Side chain choices in a minibinder against a dihydroorotate dehydrogenase B subunit

An arginine on a target loop gives this site its character, offering both a positive charge to pair with and a long side chain to lie against, next to a patch of valines, proline and leucine. The target is the FAD-binding FR-type domain of the dihydroorotate dehydrogenase B (NAD(+)) electron transfer subunit homolog from Thermotoga maritima. Nothing here is measured: both the structures and the effects on binding are computed predictions.

Target sequence: GGTALNEIVKKVKIAEDVFDFWIHSPSVSKEARPGQFVVIRLHEKGERIPLTVADTKPEEGLFRMVVKVVGKTTHELSLKKEGDTILDVVGPLGNPSEI

Starting minibinder, 68 residues: SRRQRKAAERILKRHLKGATPEERKIIIAFFAGPDGNQYPPIKKKLPGVFEKIKAALDEIFDAKLALQ

This is the structural model for those sequences.
Amino acid sequence: GGTALNEIVKKVKIAEDVFDFWIHSPSVSKEARPGQFVVIRLHEKGERIPLTVADTKPEEGLFRMVVKVVGKTTHELSLKKEGDTILDVVGPLGNPSEI
Amino acid sequence: SRRQRKAAERILKRHLKGATPEERKIIIAFFAGPDGNQYPPIKKKLPGVFEKIKAALDEIFDAKLALQ
């Protein structure tokens, strides 16, 4: 069947260490606004890292994140291919102004 | 969802109680709309603040994942 949850639907290298990802996540795409972030985990033993939501396409269940390779987990993410999945994607986050 | 938002806010508020005023400003700015690129510089330059951000982020992650 169709697109899997947390699937990398599109991946484009846009600069030397910068990658543009579109991820299938209906819940995040409908709830998130640009400038909020998600937290991802690539595998069970992986660290949890925050990544900014750069754009959304709620009708397609997609959100965009632009990732600069700066450490181990972003490097591992940059090696994934279209069709691969991310183990966990949690969000949106980034609205603590009401604290 | 609203329940997930309230849970995340509650967790963050608890972690802010353990932070100095200066630390609170940095932690709040991170969670207000961070670029993922801010996490590694904070880790290197402000390791004490980084540990507080990581603790909050890990707990929020686990809570929101459980609610999905």

The binder's fourth helix lays Leu57, Ile60, Phe61, Lys64 and Leu65 across a target surface that includes Val39, Pro50, Val90 and Leu93, while its Asp58 and Asp62 meet that arginine, Arg48. The second and third helices reach target Pro50, Thr52, Val70 and Gly94. Each variant is made from and ranked against the best one so far, which I call the working design. Replacements always refer to the binder.

Trial 1 is P34G+N37I+L65M. Loop residue Pro34 only grazes target Gly35 and Thr52, Asn37 in helix 3 has no lasting contact, and Leu65 rests on target Asp88 and Val90. Versus the working design, the variant is predicted to bind worse. Gly34 makes backbone hydrogen bonds to target Gly35 and Thr52, Ile37 reaches target Phe37 and Pro50, and Met65 keeps the leucine's partners. Binder Gly36 loses its bond to Thr52, however, and a more flexible loop may cost more than the new contacts return.

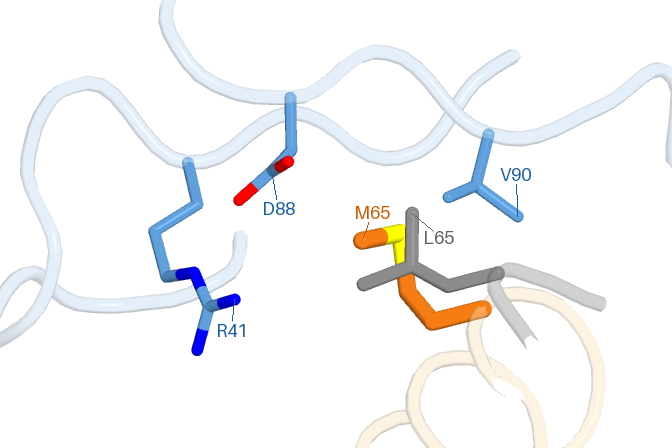
L65M beside target Arg41, Asp88 and Val90, with the old side chain gray, the new one orange and target residues blue. Only one of the repeated predictions is pictured each time, with dashes for its possible hydrogen bonds; some don't hold up in repeat predictions, and the text doesn't count them.

Trial 2 is A32S+P40G+F61H. Ala32 in helix 2 brushes target Gly94, Pro40 in helix 3 sits on target Val70, and Phe61 nestles among target Val39, Arg41, Arg48, Asp88 and Val90. The predicted binding outcome is a large loss. The binder can no longer be placed reliably. I suspect the smaller, more polar ring at 61, though glycine could also loosen helix 3.

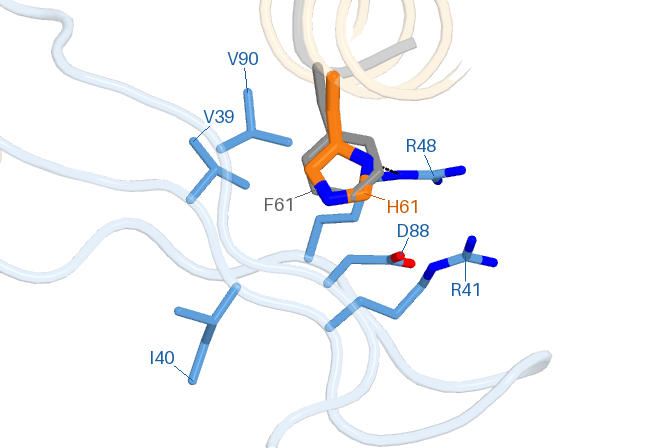
F61H among target Val39, Ile40, Arg41, Arg48, Asp88 and Val90.

Trial 3 is F31V+G36S+I60W. The backbones of Phe31 and Gly36 hydrogen bond to target Gly94 and Thr52 respectively, and Ile60 leans on target Leu93. The computed outcome is a severe loss of binding to the target. With no trustworthy arrangement to inspect, crowding by tryptophan and removal of the ring from helix 2 both remain possible causes.

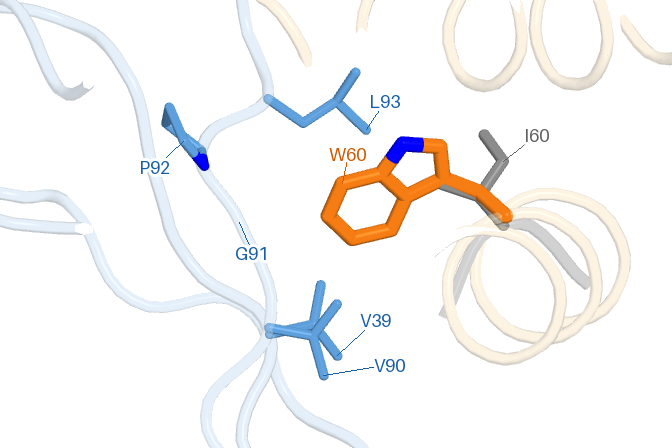
I60W near target Val39, Val90, Gly91, Pro92 and Leu93.

Trial 4 is G36V alone, at the helix 3 glycine whose backbone bonds to target Thr52. Predicted affinity after the replacement is essentially unchanged, so the start remains the working design. Val36 touches target Phe37, Pro50, Leu51 and Thr52, and binder Arg5 and Glu9 engage target Glu98. Losing the backbone bond, along with binder Leu57's contact with Pro50, may offset those additions.

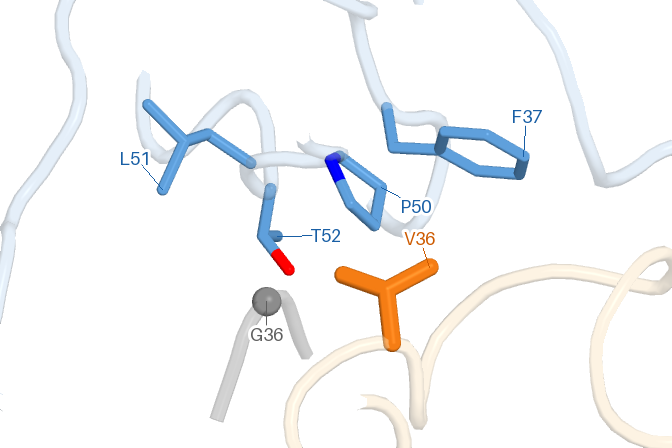
G36V with target Phe37, Pro50, Leu51 and Thr52.

Trial 5 is G36V+K64L, pairing that valine with a replacement of the lysine lying along target Val90, Gly91 and Leu93. Versus the working design, the pair is predicted to bind better, and both are carried forward. Val36 now touches target Leu51, and Leu64 covers Val90 and Leu93. Since G36V alone is neutral, the gain points to K64L, at least alongside Val36. Leucine probably covers this greasy patch without the cost of holding a charge near it.

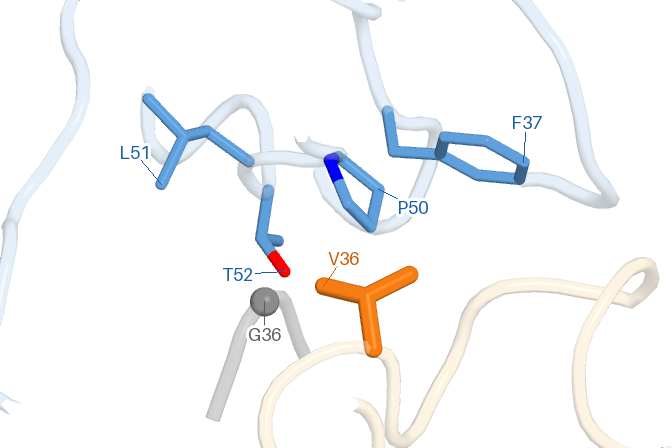
G36V facing target Phe37, Pro50, Leu51 and Thr52.

Trial 6 is Q4M, at a helix 1 glutamine that skims target Glu31 and Gly91. Against the new working design, the predicted binding outcome is a wash, and the replacement is dropped. Met4 finds no steady partner, which suggests a peripheral position. Contacts from binder Glu9 to target Ser97 and binder Leu12 to target Pro96 appear without evident benefit.

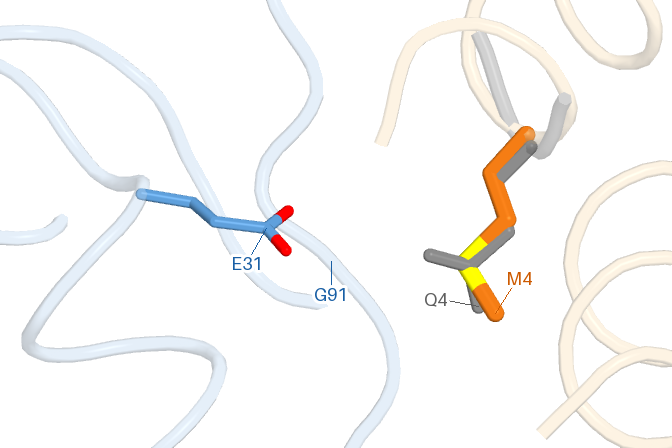
Q4M near target Glu31 and Gly91.

Trial 7 is S1W+F30R+L64E. The Ser1 backbone bonds to target Glu31, Phe30 in helix 2 lies against target Pro50, and Leu64 covers target Val90 and Leu93. The modelled outcome is a heavy loss of binding. No dependable complex emerges. Putting charges at two hydrophobic contacts is a plausible cause, but their effects cannot be separated from each other or from the tryptophan.

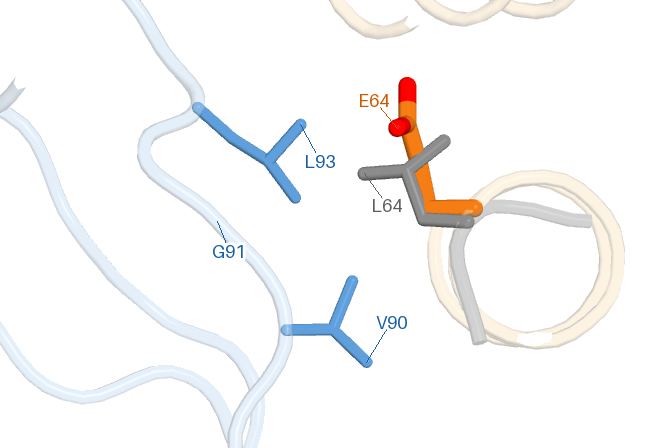
L64E beside target Val90, Gly91 and Leu93.

Trial 8 is V36R+L65K. Val36 touches target Leu51, and Leu65 rests on target Asp88 and Val90. Expected affinity afterward is about the same, and neither is kept. Arg36 retains Leu51 and hydrogen bonds to target Thr52 and the Val66 backbone. Lys65 forms a salt bridge with Asp88 but sits close to target Arg41. That repulsion, plus binder Tyr39 and Leu57 leaving target Pro50, may cancel the polar gains.

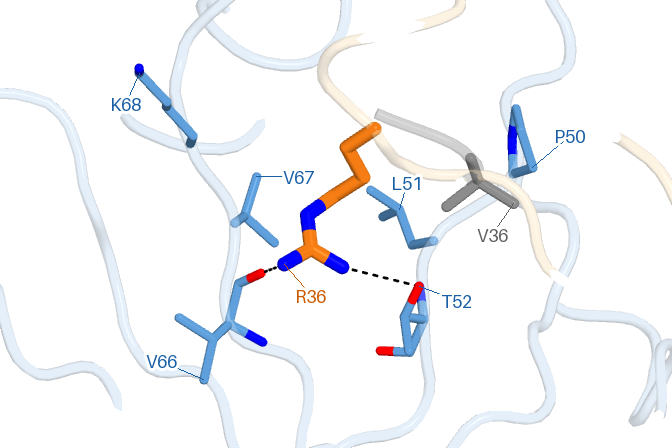
V36R with target Pro50, Leu51, Thr52 and Val66, the old binder overlaid on the new pose.

Trial 9 is S1Q+L64V+L65Y. Ser1 bonds to target Glu31, and the two leucines together span target Asp88, Val90 and Leu93. Versus the working design, this variant is predicted to bind far worse. Gln1 hardly reaches Glu31, Tyr65 keeps its neighbors and adds a hydrogen bond to Asp88, and Val64 holds Val90 but loses Leu93. Valine may be too short to bridge the patch, and it suits a helix less well, though the other replacements could contribute.

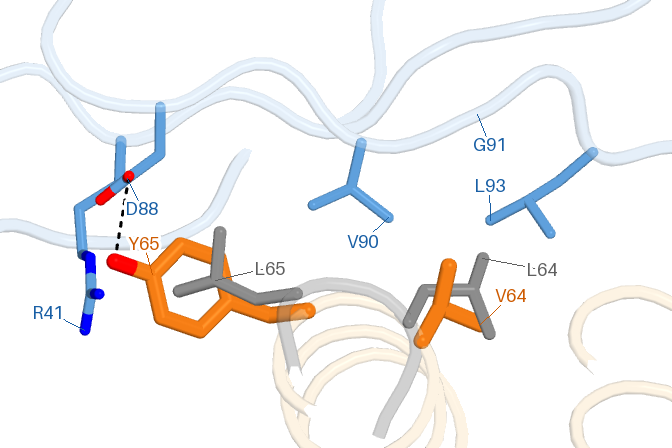
L65Y and L64V with target Arg41, Asp88, Val90, Gly91 and Leu93.

Trial 10 is G33Y+F61L. Loop residue Gly33 grazes target Gly35, while Phe61 in the working design contacts target Val39, Ile40, Arg41, Arg48, Asp88 and Val90. The computed binding outcome is a large loss. Tyr33 finds no stable partner, Leu61 keeps all but Asp88, and the backbone bond from binder Ala32 to target Asn95 disappears. Leucine may fill the site less fully than a ring, or the loop may need its glycine.

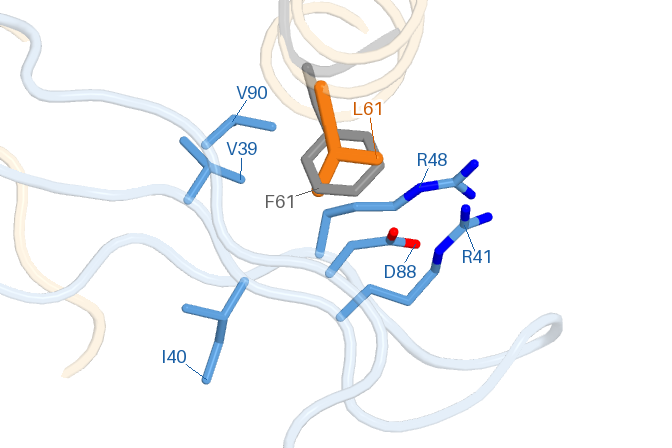
F61L among target Val39, Ile40, Arg41, Arg48, Asp88 and Val90.

Trial 11 is V36T+F61V, changing the valine on target Leu51 and the phenylalanine between target Val39 and Val90. The predicted outcome is a major loss of binding to the target. The binder's placement becomes uncertain. Threonine is close to valine in shape, and position 36 accepts quite different residues, so the missing ring is the likelier cause.

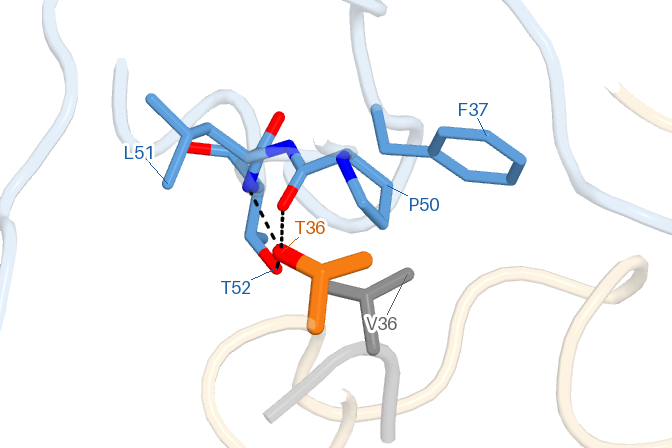
V36T beside target Phe37, Pro50, Leu51 and Thr52.

Trial 12 is F30Y+L64R. Phe30 lies on target Pro50, and Leu64 on target Val90 and Leu93. Modelled affinity after these replacements is sharply reduced. There is no reliable bound structure to read. Arginine returns a charge to the hydrophobic patch, but the start docks with lysine there, so the added hydroxyl at 30 may matter too.

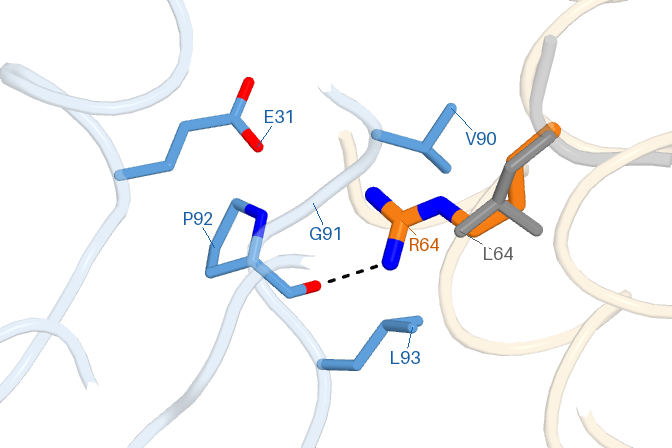
L64R near target Glu31, Val90, Gly91, Pro92 and Leu93.

Trial 13 is A8L+A32Y+P40Y. Ala8 in helix 1 and Pro40 make only glancing contact with target Leu93 and Val70 respectively, and Ala32 bonds backbone to backbone with target Asn95. Versus the working design, the variant is predicted to bind about equally well, and it is set aside. Leu8 settles on Leu93, Tyr32 keeps a backbone bond to Asn95, and Tyr40 covers target Val70 and Thr74, while binder Val36 leaves target Leu51. These positions seem to have room for bulk without rewarding it.

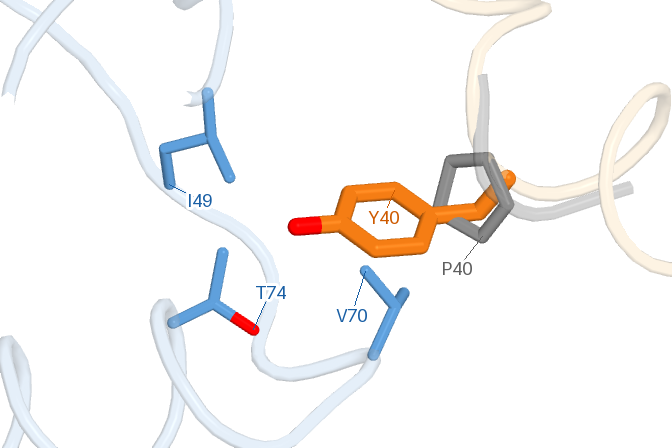
P40Y with target Ile49, Val70 and Thr74.

Trial 14 is G48K+L57I, both in helix 4. Binder Gly48 has no regular target contact, and Leu57 sits on target Val39 and Pro50. The predicted binding outcome, relative to the working design, is a loss. Lys48 also finds no partner, while Ile57 keeps the leucine's contacts and adds target Arg48. Among other shifts, binder Ala32 loses target Asn95 and binder Phe61 loses target Ile40. The binder may sit differently, but the contacts give no clear explanation.

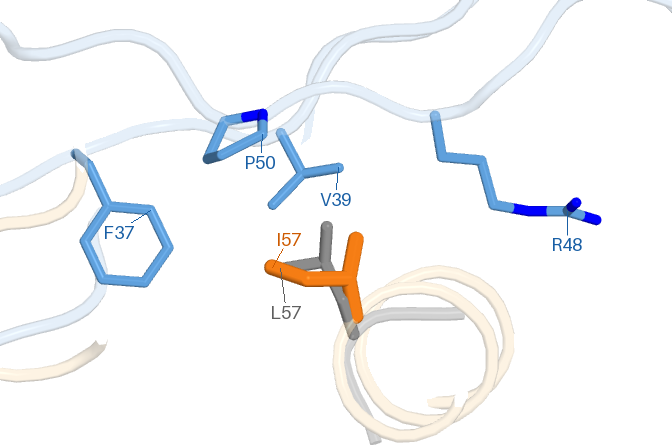
L57I beside target Phe37, Val39, Arg48 and Pro50.

Trial 15 is R5E+L57I+F61P. Arg5 in helix 1 bonds to the backbone of target Gly94, Leu57 touches target Val39 and Pro50, and Phe61 spans the surface from target Arg48 to Val90. The expected outcome is a steep loss of binding. Glu5 lands near the like charge of target Glu98, Ile57 again adds Arg48, and Pro61 retains only Val39 and Arg48. Proline probably also distorts helix 4, consistent with binder Asp58 and Ile60 losing their packing.

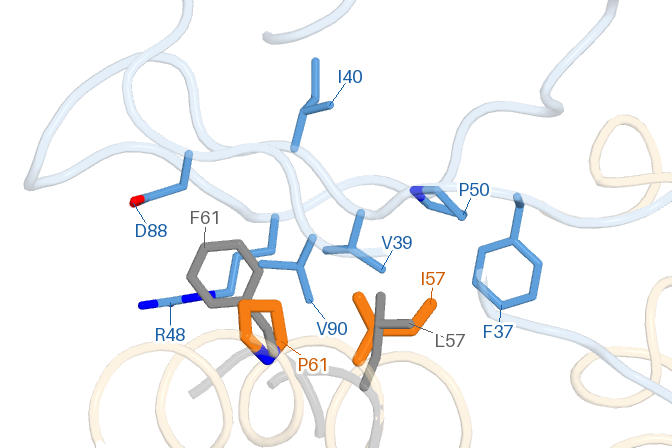
F61P and L57I with target Val39, Arg48, Pro50, Asp88 and Val90.

Trial 16 is A32S+L57E. Ala32 supplies the backbone bond to target Asn95, and Leu57 covers target Val39 and Pro50. Predicted affinity after the pair is greatly reduced. No convincing docked arrangement results. Burying a carboxylate against nonpolar residues looks costly, although serine at 32 is never tested alone and cannot be cleared.

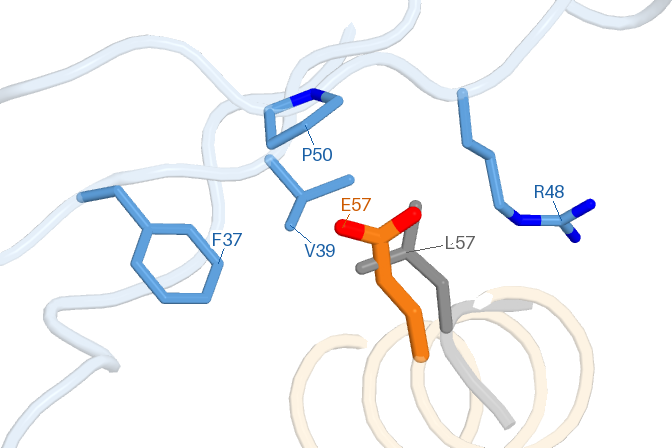
L57E near target Phe37, Val39, Arg48 and Pro50.

Trial 17 is V36M+F61R+L64V. Val36 touches target Leu51, Phe61 lies against target Arg41, Arg48 and their neighbors, and Leu64 bridges target Val90 and Leu93. Versus the working design, the variant is computed to bind far worse. Its position on the target is too uncertain to interpret. An arginine at 61 would face target arginines, which could compound any cost of shortening residue 64.

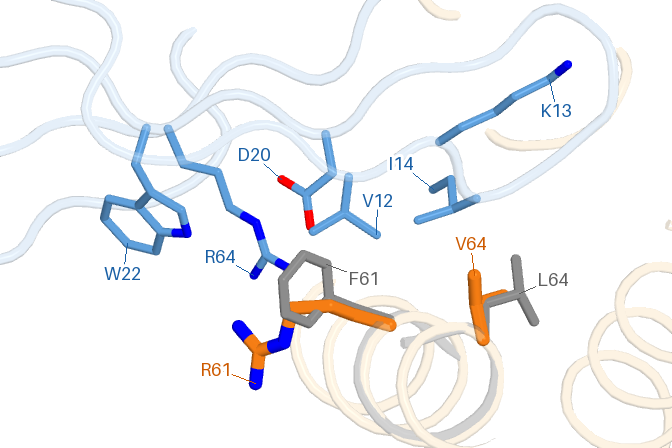
F61R and L64V with target Val12, Lys13, Ile14, Asp20, Trp22 and Arg64, the old binder overlaid on the new pose.

Trial 18 is E9R+P41E+L57I. Neither Glu9 in helix 1 nor Pro41 in helix 3 holds a steady contact, while Leu57 rests on target Val39 and Pro50. The predicted binding outcome is a slight gain, and all three enter the working design. Arg9 and Glu41 still lack firm partners, Ile57 keeps the same ones, and binder Phe31 picks up target Phe37. The contacts explain little, and since L57I also appears in losing variants, no single replacement earns the credit.

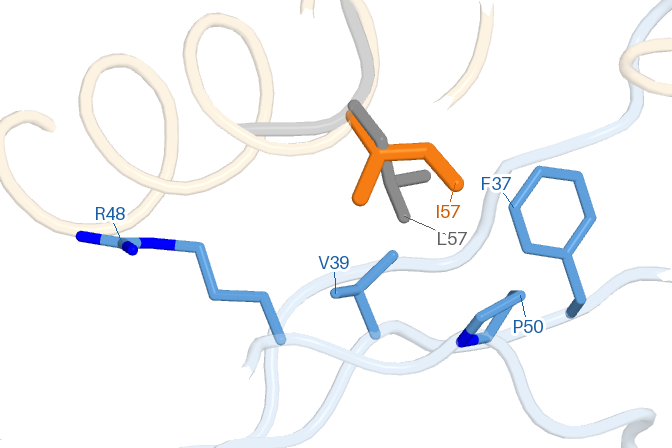
L57I with target Phe37, Val39, Arg48 and Pro50.

Trial 19 is N37A, at a helix 3 asparagine that just brushes target Thr52. The modelled outcome is a slight gain in binding to the target, and the replacement is kept. Ala37 makes no lasting contact, so the benefit may be indirect: alanine favors a helix more than asparagine does.

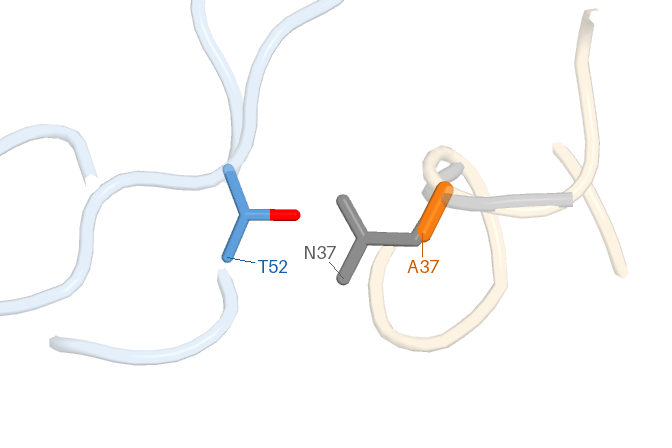
N37A near target Thr52.

The best design overall carries E9R+G36V+N37A+P41E+L57I+K64L and ranks far above the start in predicted binding, with a confidently modelled interface. Its sequence is: SRRQRKAARRILKRHLKGATPEERKIIIAFFAGPDVAQYPEIKKKLPGVFEKIKAAIDEIFDALLALQ

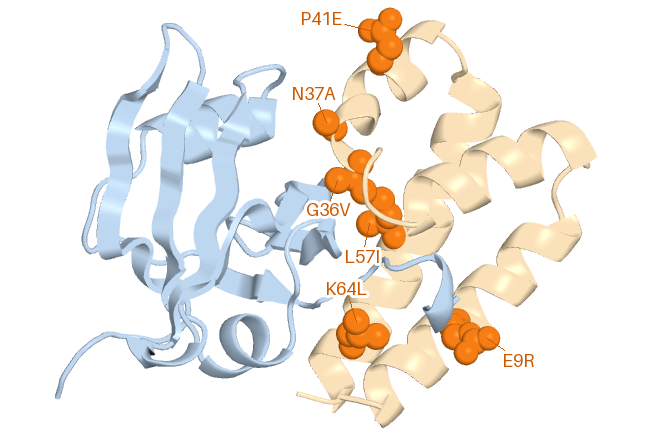
The whole final complex, with the target pale blue, the binder pale orange and side chains that differ from the start as orange spheres.

What the predictions favor on this target is chiefly a hydrophobic face on helix 4. Keep phenylalanine at binder position 61, against target Val39, Val90 and the nearby arginines. Every variant that replaces it fares far worse, although each carries other changes too. Flank it with leucine or isoleucine at 57, isoleucine at 60 and leucines at 64 and 65. Leu64, reaching both target Val90 and Leu93, is the best supported improvement. Beside that face, binder Asp58 and Asp62 form salt bridges with target Arg48.

The rest of the final interface has binder Phe30, Phe31, Val36 and Tyr39 covering the target's Phe37 and Pro50 region, and the binder Ala32 backbone bonded to target Asn95. Binder Arg5 pairs with target Glu98, with binder Arg9 alongside. On the binder, position 36 is fairly permissive, and alanine is slightly preferred at 37. The predictions argue against charges at 30, 57, 61 or 64, smaller side chains at 61 or 64, and proline within helix 4. Extra bulk or hydrogen bonds around the rim bring no predicted gain in these variants, so the hydrophobic center should come first.